# Side-chain changes in a minibinder against a halobacterial HxlR-family regulator

The target is an HxlR-family transcriptional regulator from Halobacteria.

Target sequence: MAETPDSATETADSSSPGHDCLCPLGGVMDLLSRRYAMQLVCVVDAIGPARYGDIEATFEEVSSSTLSTRLEELVDAGILSREQYDEIPPRVEYELTETGEELGERLEPLLRWAEEIDETELATGQSKER

Starting binder sequence: SLSPEEKKIIKELSKELSELMEEIEEAVIMVYEKYGDPEVLKKGKAFMDVLKKMKARNIKRAARVGIFLVSQRIRKLRELLAQ

Structure prediction before any mutation:
Amino acid sequence: MAETPDSATETADSSSPGHDCLCPLGGVMDLLSRRYAMQLVCVVDAIGPARYGDIEATFEEVSSSTLSTRLEELVDAGILSREQYDEIPPRVEYELTETGEELGERLEPLLRWAEEIDETELATGQSKER
Amino acid sequence: SLSPEEKKIIKELSKELSELMEEIEEAVIMVYEKYGDPEVLKKGKAFMDVLKKMKARNIKRAARVGIFLVSQRIRKLRELLAQ
């Protein structure tokens, strides 16, 4: 598996005194930049608690391995929690932690704003966008 | 306890989401009729079932997420219809 770019591994950046005030690129921001991460947080927030199949249904195309990896990363980061209930078959649910709820509140307006920008670009008639 | 402003916002979002839910239901059927792929119906049903859960829970935030997701899905389905 290819190693992801290390854009913000410096935890104690002493070379840029103002860097911490502008755009922290490590920690949670690095996780959120991964494919599907922000949408997953918002989807689990909206459904919560959410089963894997419910989450998967909100994506048009996603591999099971990619979705599972993102969920595990979000759980490991303390944004989501995973609960398994003793049923047959076992029921597994994801939901936001308290930190995840705070994150979801901040993500929703950001994603809504980004959609408005995308709609404006689509309205210009461009057939391909970056 | 919801403020009058929040009640108005929820009403507007719920109306918009309901209208989009009708649009996506029609779009799913039209894509299925054009291509004959039963997976379109299966995925469409799963998606709409999830949206119903969102509508029933955290109403305001769920409605905004639901509108976002449905709008994206409708655009993709319309692209398929235009091909």

All structures here are computed models of the binder with its target, and all outcomes are predictions drawn from them, not measurements.

Step 1. V65M scores below the starting design, which remains the parent, the best design so far. Binder Val65, in helix 3, rests against target Cys42 and Ala46. Methionine keeps both contacts and reaches target Glu108, but binder Val50 and Leu69 lose touch with target Thr58. The longer side chain may be too large here, disturbing the fit nearby.

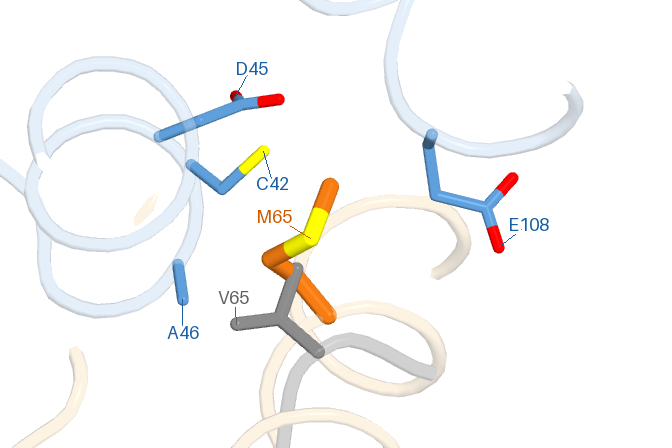
V65M beside target Cys42, Asp45, Ala46 and Glu108, with the old side chain gray, the new one orange and target residues blue. The close-ups each come from a single predicted structure, whose polar contacts are dashed; the text follows the consensus of the predictions, so the two can differ.

Step 2. With E16K/R64L, predicted affinity increases, and both changes are carried forward. In binder helix 1, Glu16 has no stable partner, whereas lysine forms salt bridges with target Glu115 and Glu119. In helix 3, Arg64 pairs with target Glu108 but lies near the like charge of target Arg112; leucine instead packs against target Leu111, Arg112 and Glu115. Binder Lys60 and Arg61 take over the pairing with Glu108, and Arg61 gives up its bridge to target Glu105. Better charge matching and added nonpolar packing are both plausible causes, and this step cannot separate them.

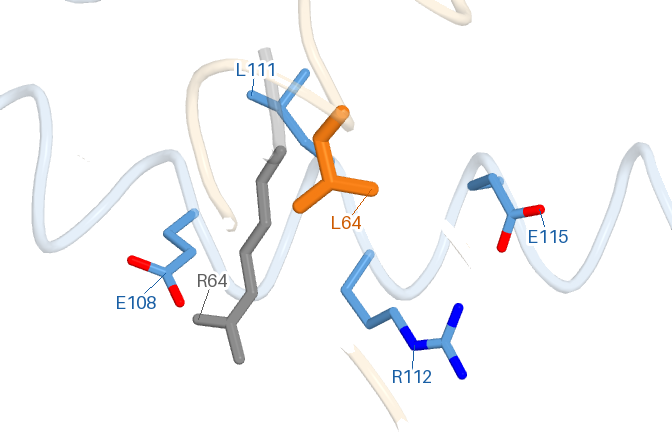
R64L among target Glu108, Leu111, Arg112 and Glu115.

Step 3. A27L scores above the parent and is kept alongside E16K/R64L. Neither alanine nor leucine at this helix 1 position makes a lasting contact with the target. Elsewhere, binder Arg57 gains a hydrogen bond to the backbone of target Ala46, and binder Met54 and Ala62 settle against target Ile47 and Ala46, respectively. The effect seems indirect, perhaps through packing within the binder that positions its contacting helices.

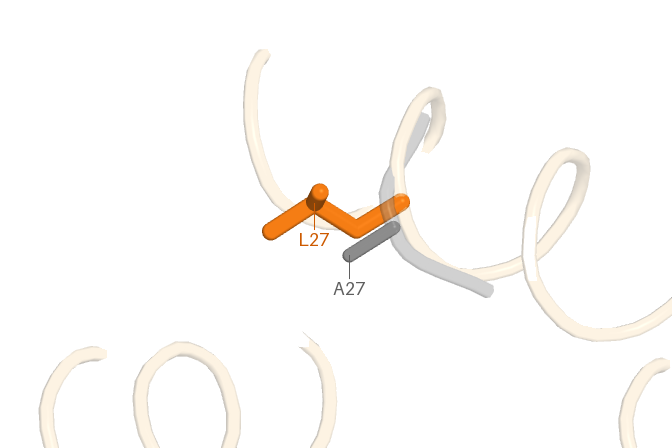
A27L, with no target residue near enough to be drawn.

Step 4. Predicted affinity decreases with R57G. Binder Arg57, in helix 2, hydrogen-bonds to the backbone of target Asp45 and Ala46. Glycine has no side chain to offer these groups and makes no stable contact. Binder Lys53 gains packing against target Asp54, which apparently does not offset the lost bonds, and glycine may also loosen the helix.

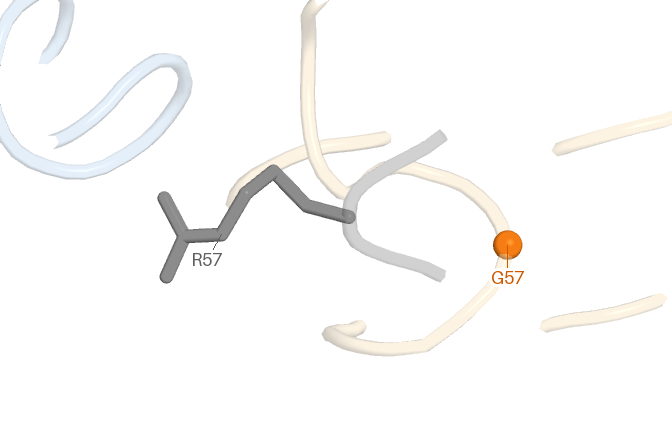
R57G, with the parent binder superposed on the new pose and no target residue close enough to show.

Step 5. F47N/R61I scores far below the parent. In the parent, Phe47 of helix 2 lies against target Thr58, while Arg61 of helix 3 forms salt bridges with target Asp45 and Glu108 and packs along Gly104, Glu105 and Glu108. The variant cannot be placed reliably on the target, so its contacts are unknown. Removing an aromatic contact and a positive charge amid acidic residues could both contribute.

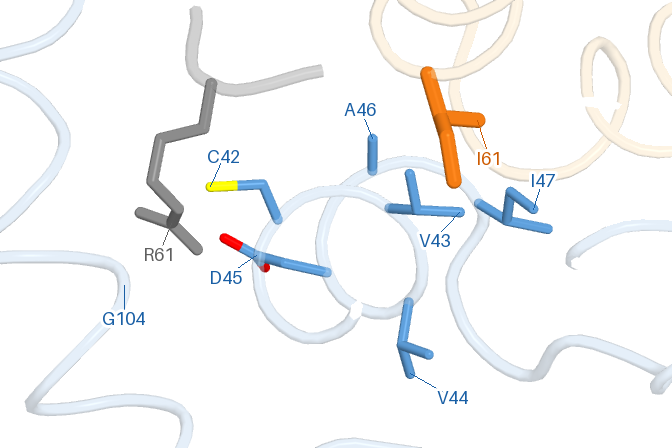
R61I, with the variant superposed on the parent's pose, near target Cys42 through Ile47 and Gly104.

Step 6. For R57Y/L69Y, predicted affinity decreases sharply. Binder Tyr57 rests on target Ala46 and Gly48, without arginine's backbone hydrogen bonds. In helix 3, Tyr69 keeps leucine's contacts with target Val43 and Thr58 and adds Phe59. Binder Arg61 also loses its bridge to target Glu108, and binder Phe68 leaves target Leu111. The new packing seems a poor trade for the polar bonds, though neither change is tested alone.

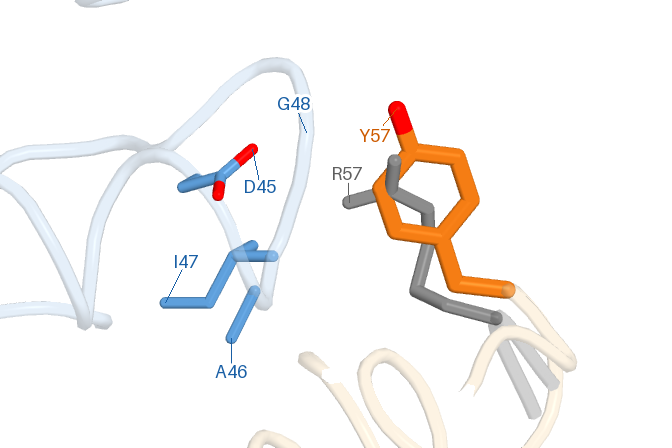
R57Y next to target Asp45, Ala46, Ile47 and Gly48.

Step 7. A62N/F68Y, both in helix 3, scores far below the parent. Binder Asn62 still touches target Ala46, as alanine does. Binder Phe68 packs against target Leu111, Ala114 and Glu115, but tyrosine leaves that patch and hydrogen-bonds to target Gln39. Binder Arg57 loses its backbone bonds, while binder Lys55 bonds to the backbone of target Ala46 and Gly48. Either added polar group could be shifting the interface into a less favorable arrangement.

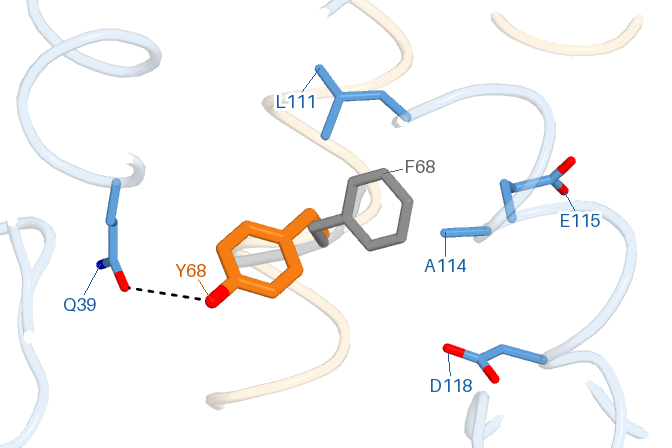
F68Y with target Gln39, Leu111, Ala114, Glu115 and Asp118.

Step 8. R57L brings a large decrease in predicted affinity. Leucine touches target Ala46, but its side chain cannot donate the hydrogen bonds that arginine makes. Binder Arg61 also loses contact with target Glu105, and binder Phe68 with target Leu111 and Ala114. Since leucine fares worse than glycine, nonpolar bulk beside this stretch of target backbone may carry a cost beyond the missing bonds.

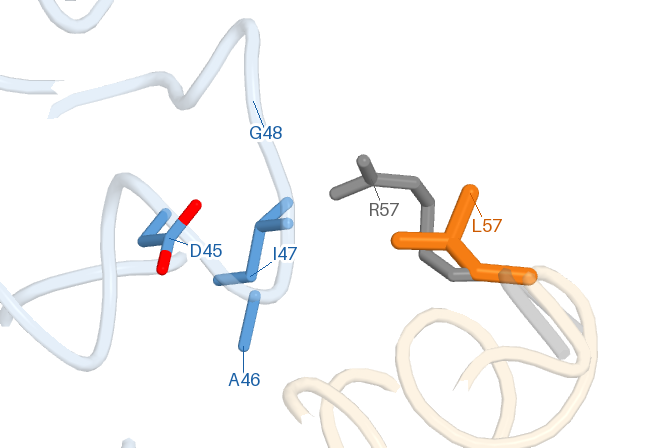
R57L beside target Asp45 through Gly48.

Step 9. L69F scores about level with the parent and is not adopted. Phenylalanine retains leucine's contacts with target Val43 and Thr58 and extends to Gln39 and Phe59. Meanwhile, binder Phe68 parts from target Leu111 and Ala114, and binder Val50 from target Thr58, so gains and losses may cancel. That a ring is tolerated here suggests Tyr57, or the hydroxyl of Tyr69, as the difficulty in step 6.

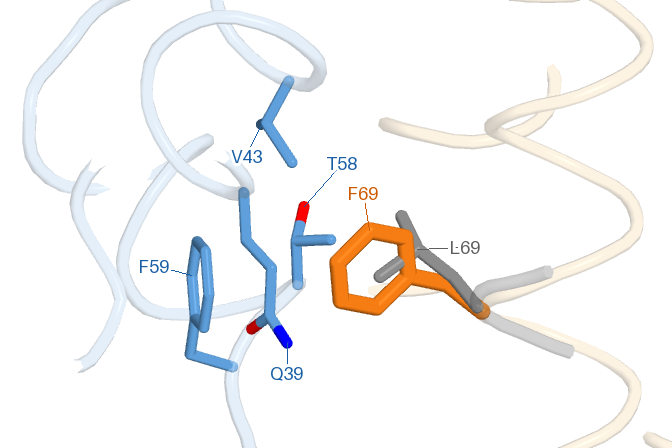
L69F among target Gln39, Val43, Thr58 and Phe59.

Step 10. With A62K, predicted affinity decreases. Binder Ala62 sits against target Ala46, which lysine only grazes. Binder Arg57 loses its bonds to the backbone of target Asp45 and Ala46, and binder Val50 no longer meets target Thr58. A small residue probably allows the close approach that those hydrogen bonds need, consistent with their loss in the Asn62 variant.

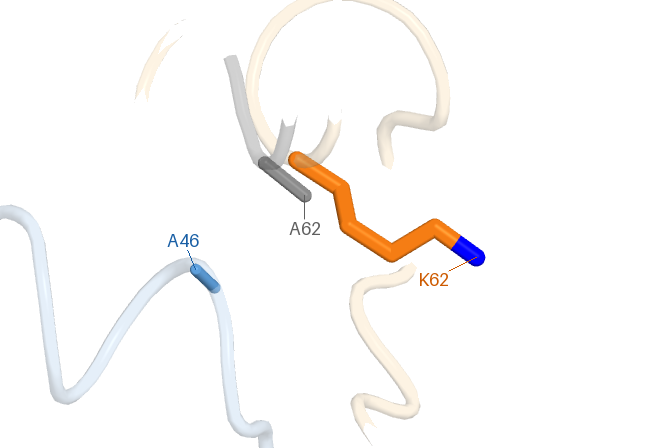
A62K opposite target Ala46.

Step 11. R57Y/V65E scores far below the parent. Binder Tyr57 lies along target Ile47, Gly48 and Pro49, again without the backbone hydrogen bonds. Binder Glu65 keeps valine's contacts with target Cys42 and Ala46, but places a negative charge on a nonpolar spot with acidic neighbors. The salt bridges from binder Lys16 to target Glu115 and from binder Lys60 to target Glu108 disappear. Both changes are plausible liabilities, in unknown proportion.

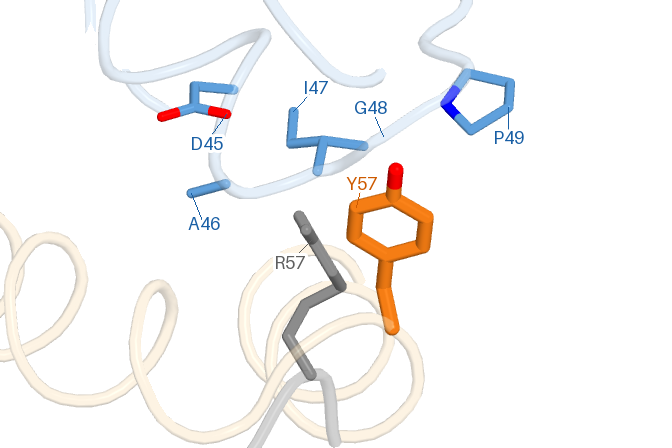
R57Y near target Asp45 through Pro49, with the parent binder superposed on the new pose.

Step 12. Predicted affinity decreases steeply for F68L/R73F. Binder Leu68 touches the same target residues as phenylalanine: Leu111, Ala114 and Glu115. Binder Arg73, in helix 3, forms a salt bridge with target Glu60 and a hydrogen bond to the backbone of target Ala57, whereas Phe73 finds no lasting partner. Binder Arg57 loses its backbone bonds too. The contacts point toward position 73, but a cost from the smaller side chain at 68 cannot be excluded.

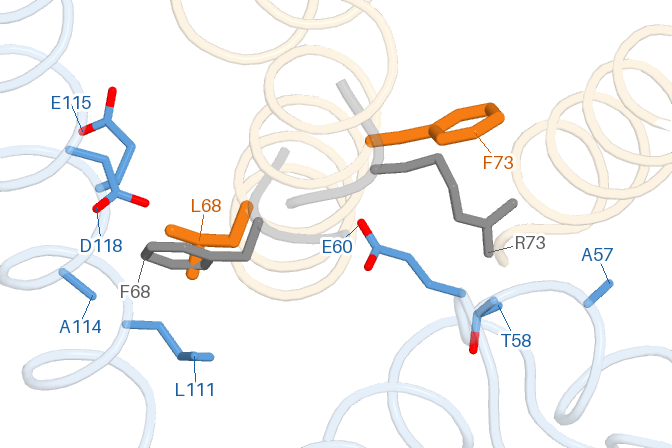
F68L/R73F with target Ala57, Thr58, Glu60, Leu111, Ala114, Glu115 and Asp118.

Step 13. K76P scores below the parent. Lysine and proline at this helix 3 position both touch target Glu60, so the local contact does not explain the result. Proline lacks the backbone amide hydrogen that a helix uses and may distort this one. Farther away, binder Met54 loses target Ile47, and binder Arg57 loses its bonds to the target backbone.

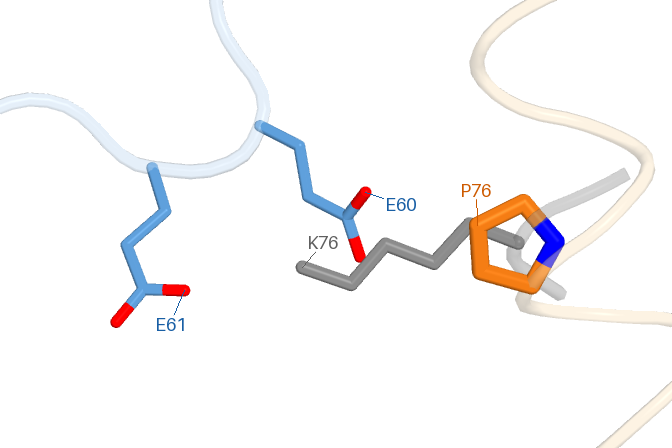
K76P beside target Glu60 and Glu61.

Step 14. F47I leaves predicted affinity essentially unchanged, and the parent is retained. Isoleucine meets target Thr58 just as binder Phe47 does, and only the contact between binder Val50 and that threonine is lost. A sizeable nonpolar side chain appears sufficient here, with or without a ring.

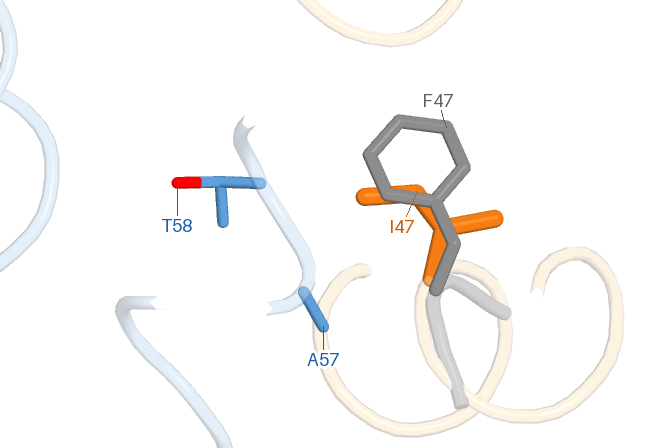
F47I against target Ala57 and Thr58.

Step 15. L64A scores far below the parent. Binder Leu64 spans target Leu111, Arg112 and Glu115, while alanine touches only Glu108. Binder Lys16 loses its bridge to target Glu115, binder Met54 its contact with target Ile47, and binder Arg57 its bond to target Ala46. New contacts, including a bridge from binder Arg61 to target Glu101, seem not to compensate. This single change suggests that bulk at position 64 supports the wider interface.

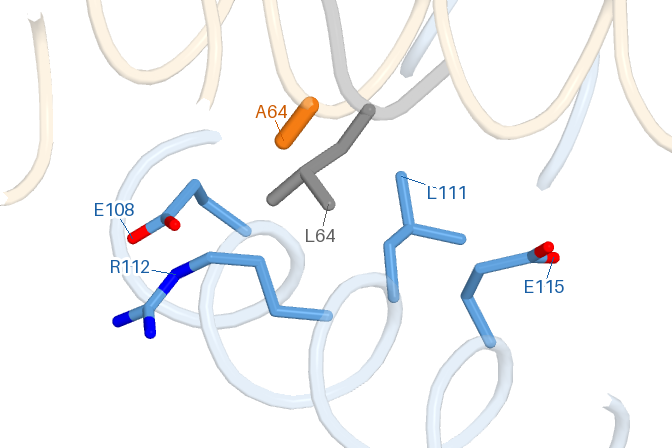
L64A facing target Glu108, Leu111, Arg112 and Glu115.

Step 16. L64I scores on a par with the parent, so leucine stays. Isoleucine keeps the contact with target Arg112 and touches Glu108 in place of Leu111 and Glu115. Binder Arg61 loses its contact with target Gly104 and its bridge to Glu108. Taken with the alanine result, this implies that nonpolar bulk at position 64 matters more than the exact partners.

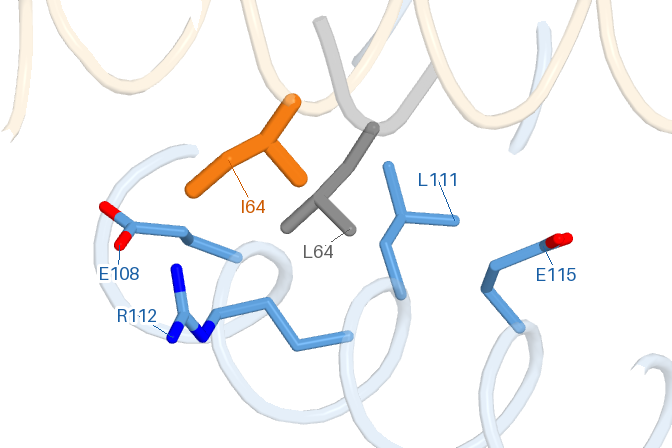
L64I with target Glu108, Leu111, Arg112 and Glu115.

The best design is that of step 3, E16K/A27L/R64L. It scores far above the starting design, and its interface is modeled with confidence.

Final binder sequence: SLSPEEKKIIKELSKKLSELMEEIEELVIMVYEKYGDPEVLKKGKAFMDVLKKMKARNIKRAALVGIFLVSQRIRKLRELLAQ

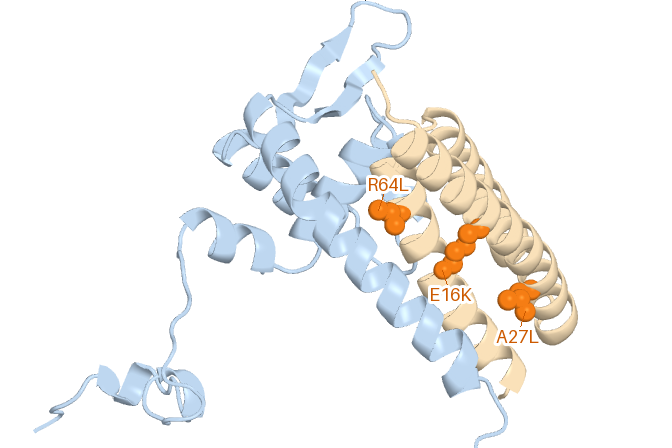
The whole final complex, with the target pale blue, the binder pale orange and the side chains changed by E16K/A27L/R64L as orange spheres.

The predictions favor a binder whose helices 2 and 3 present a nonpolar center bordered by positive charges. In the center, binder position 64 needs a side chain the size of leucine or isoleucine near target Arg112, with binder Phe68 covering target Leu111 and Ala114. Binder Ala62 and Val65, both against target Ala46, are best kept compact. Binder Val50 and Met54 cover target Ile47, while positions 47 and 69, on target Thr58, accept either phenylalanine or the branched aliphatic residue tried. Leucine is preferred to alanine at binder position 27, away from the target.

Around this center, the favored design pairs binder Lys16, Lys53, Lys60, Arg61 and Arg73 with target carboxylates and uses Arg57 to bond to the backbone of target Asp45 and Ala46. Among these, only Arg57 is tested by single changes. The predictions argue against replacing that arginine with glycine or a hydrophobic residue, lengthening positions 62 or 65, shrinking position 64, or placing proline at 76. With less certainty, because the changes come in pairs, they also disfavor removing Arg61 or Arg73 and adding polar groups to the nonpolar center.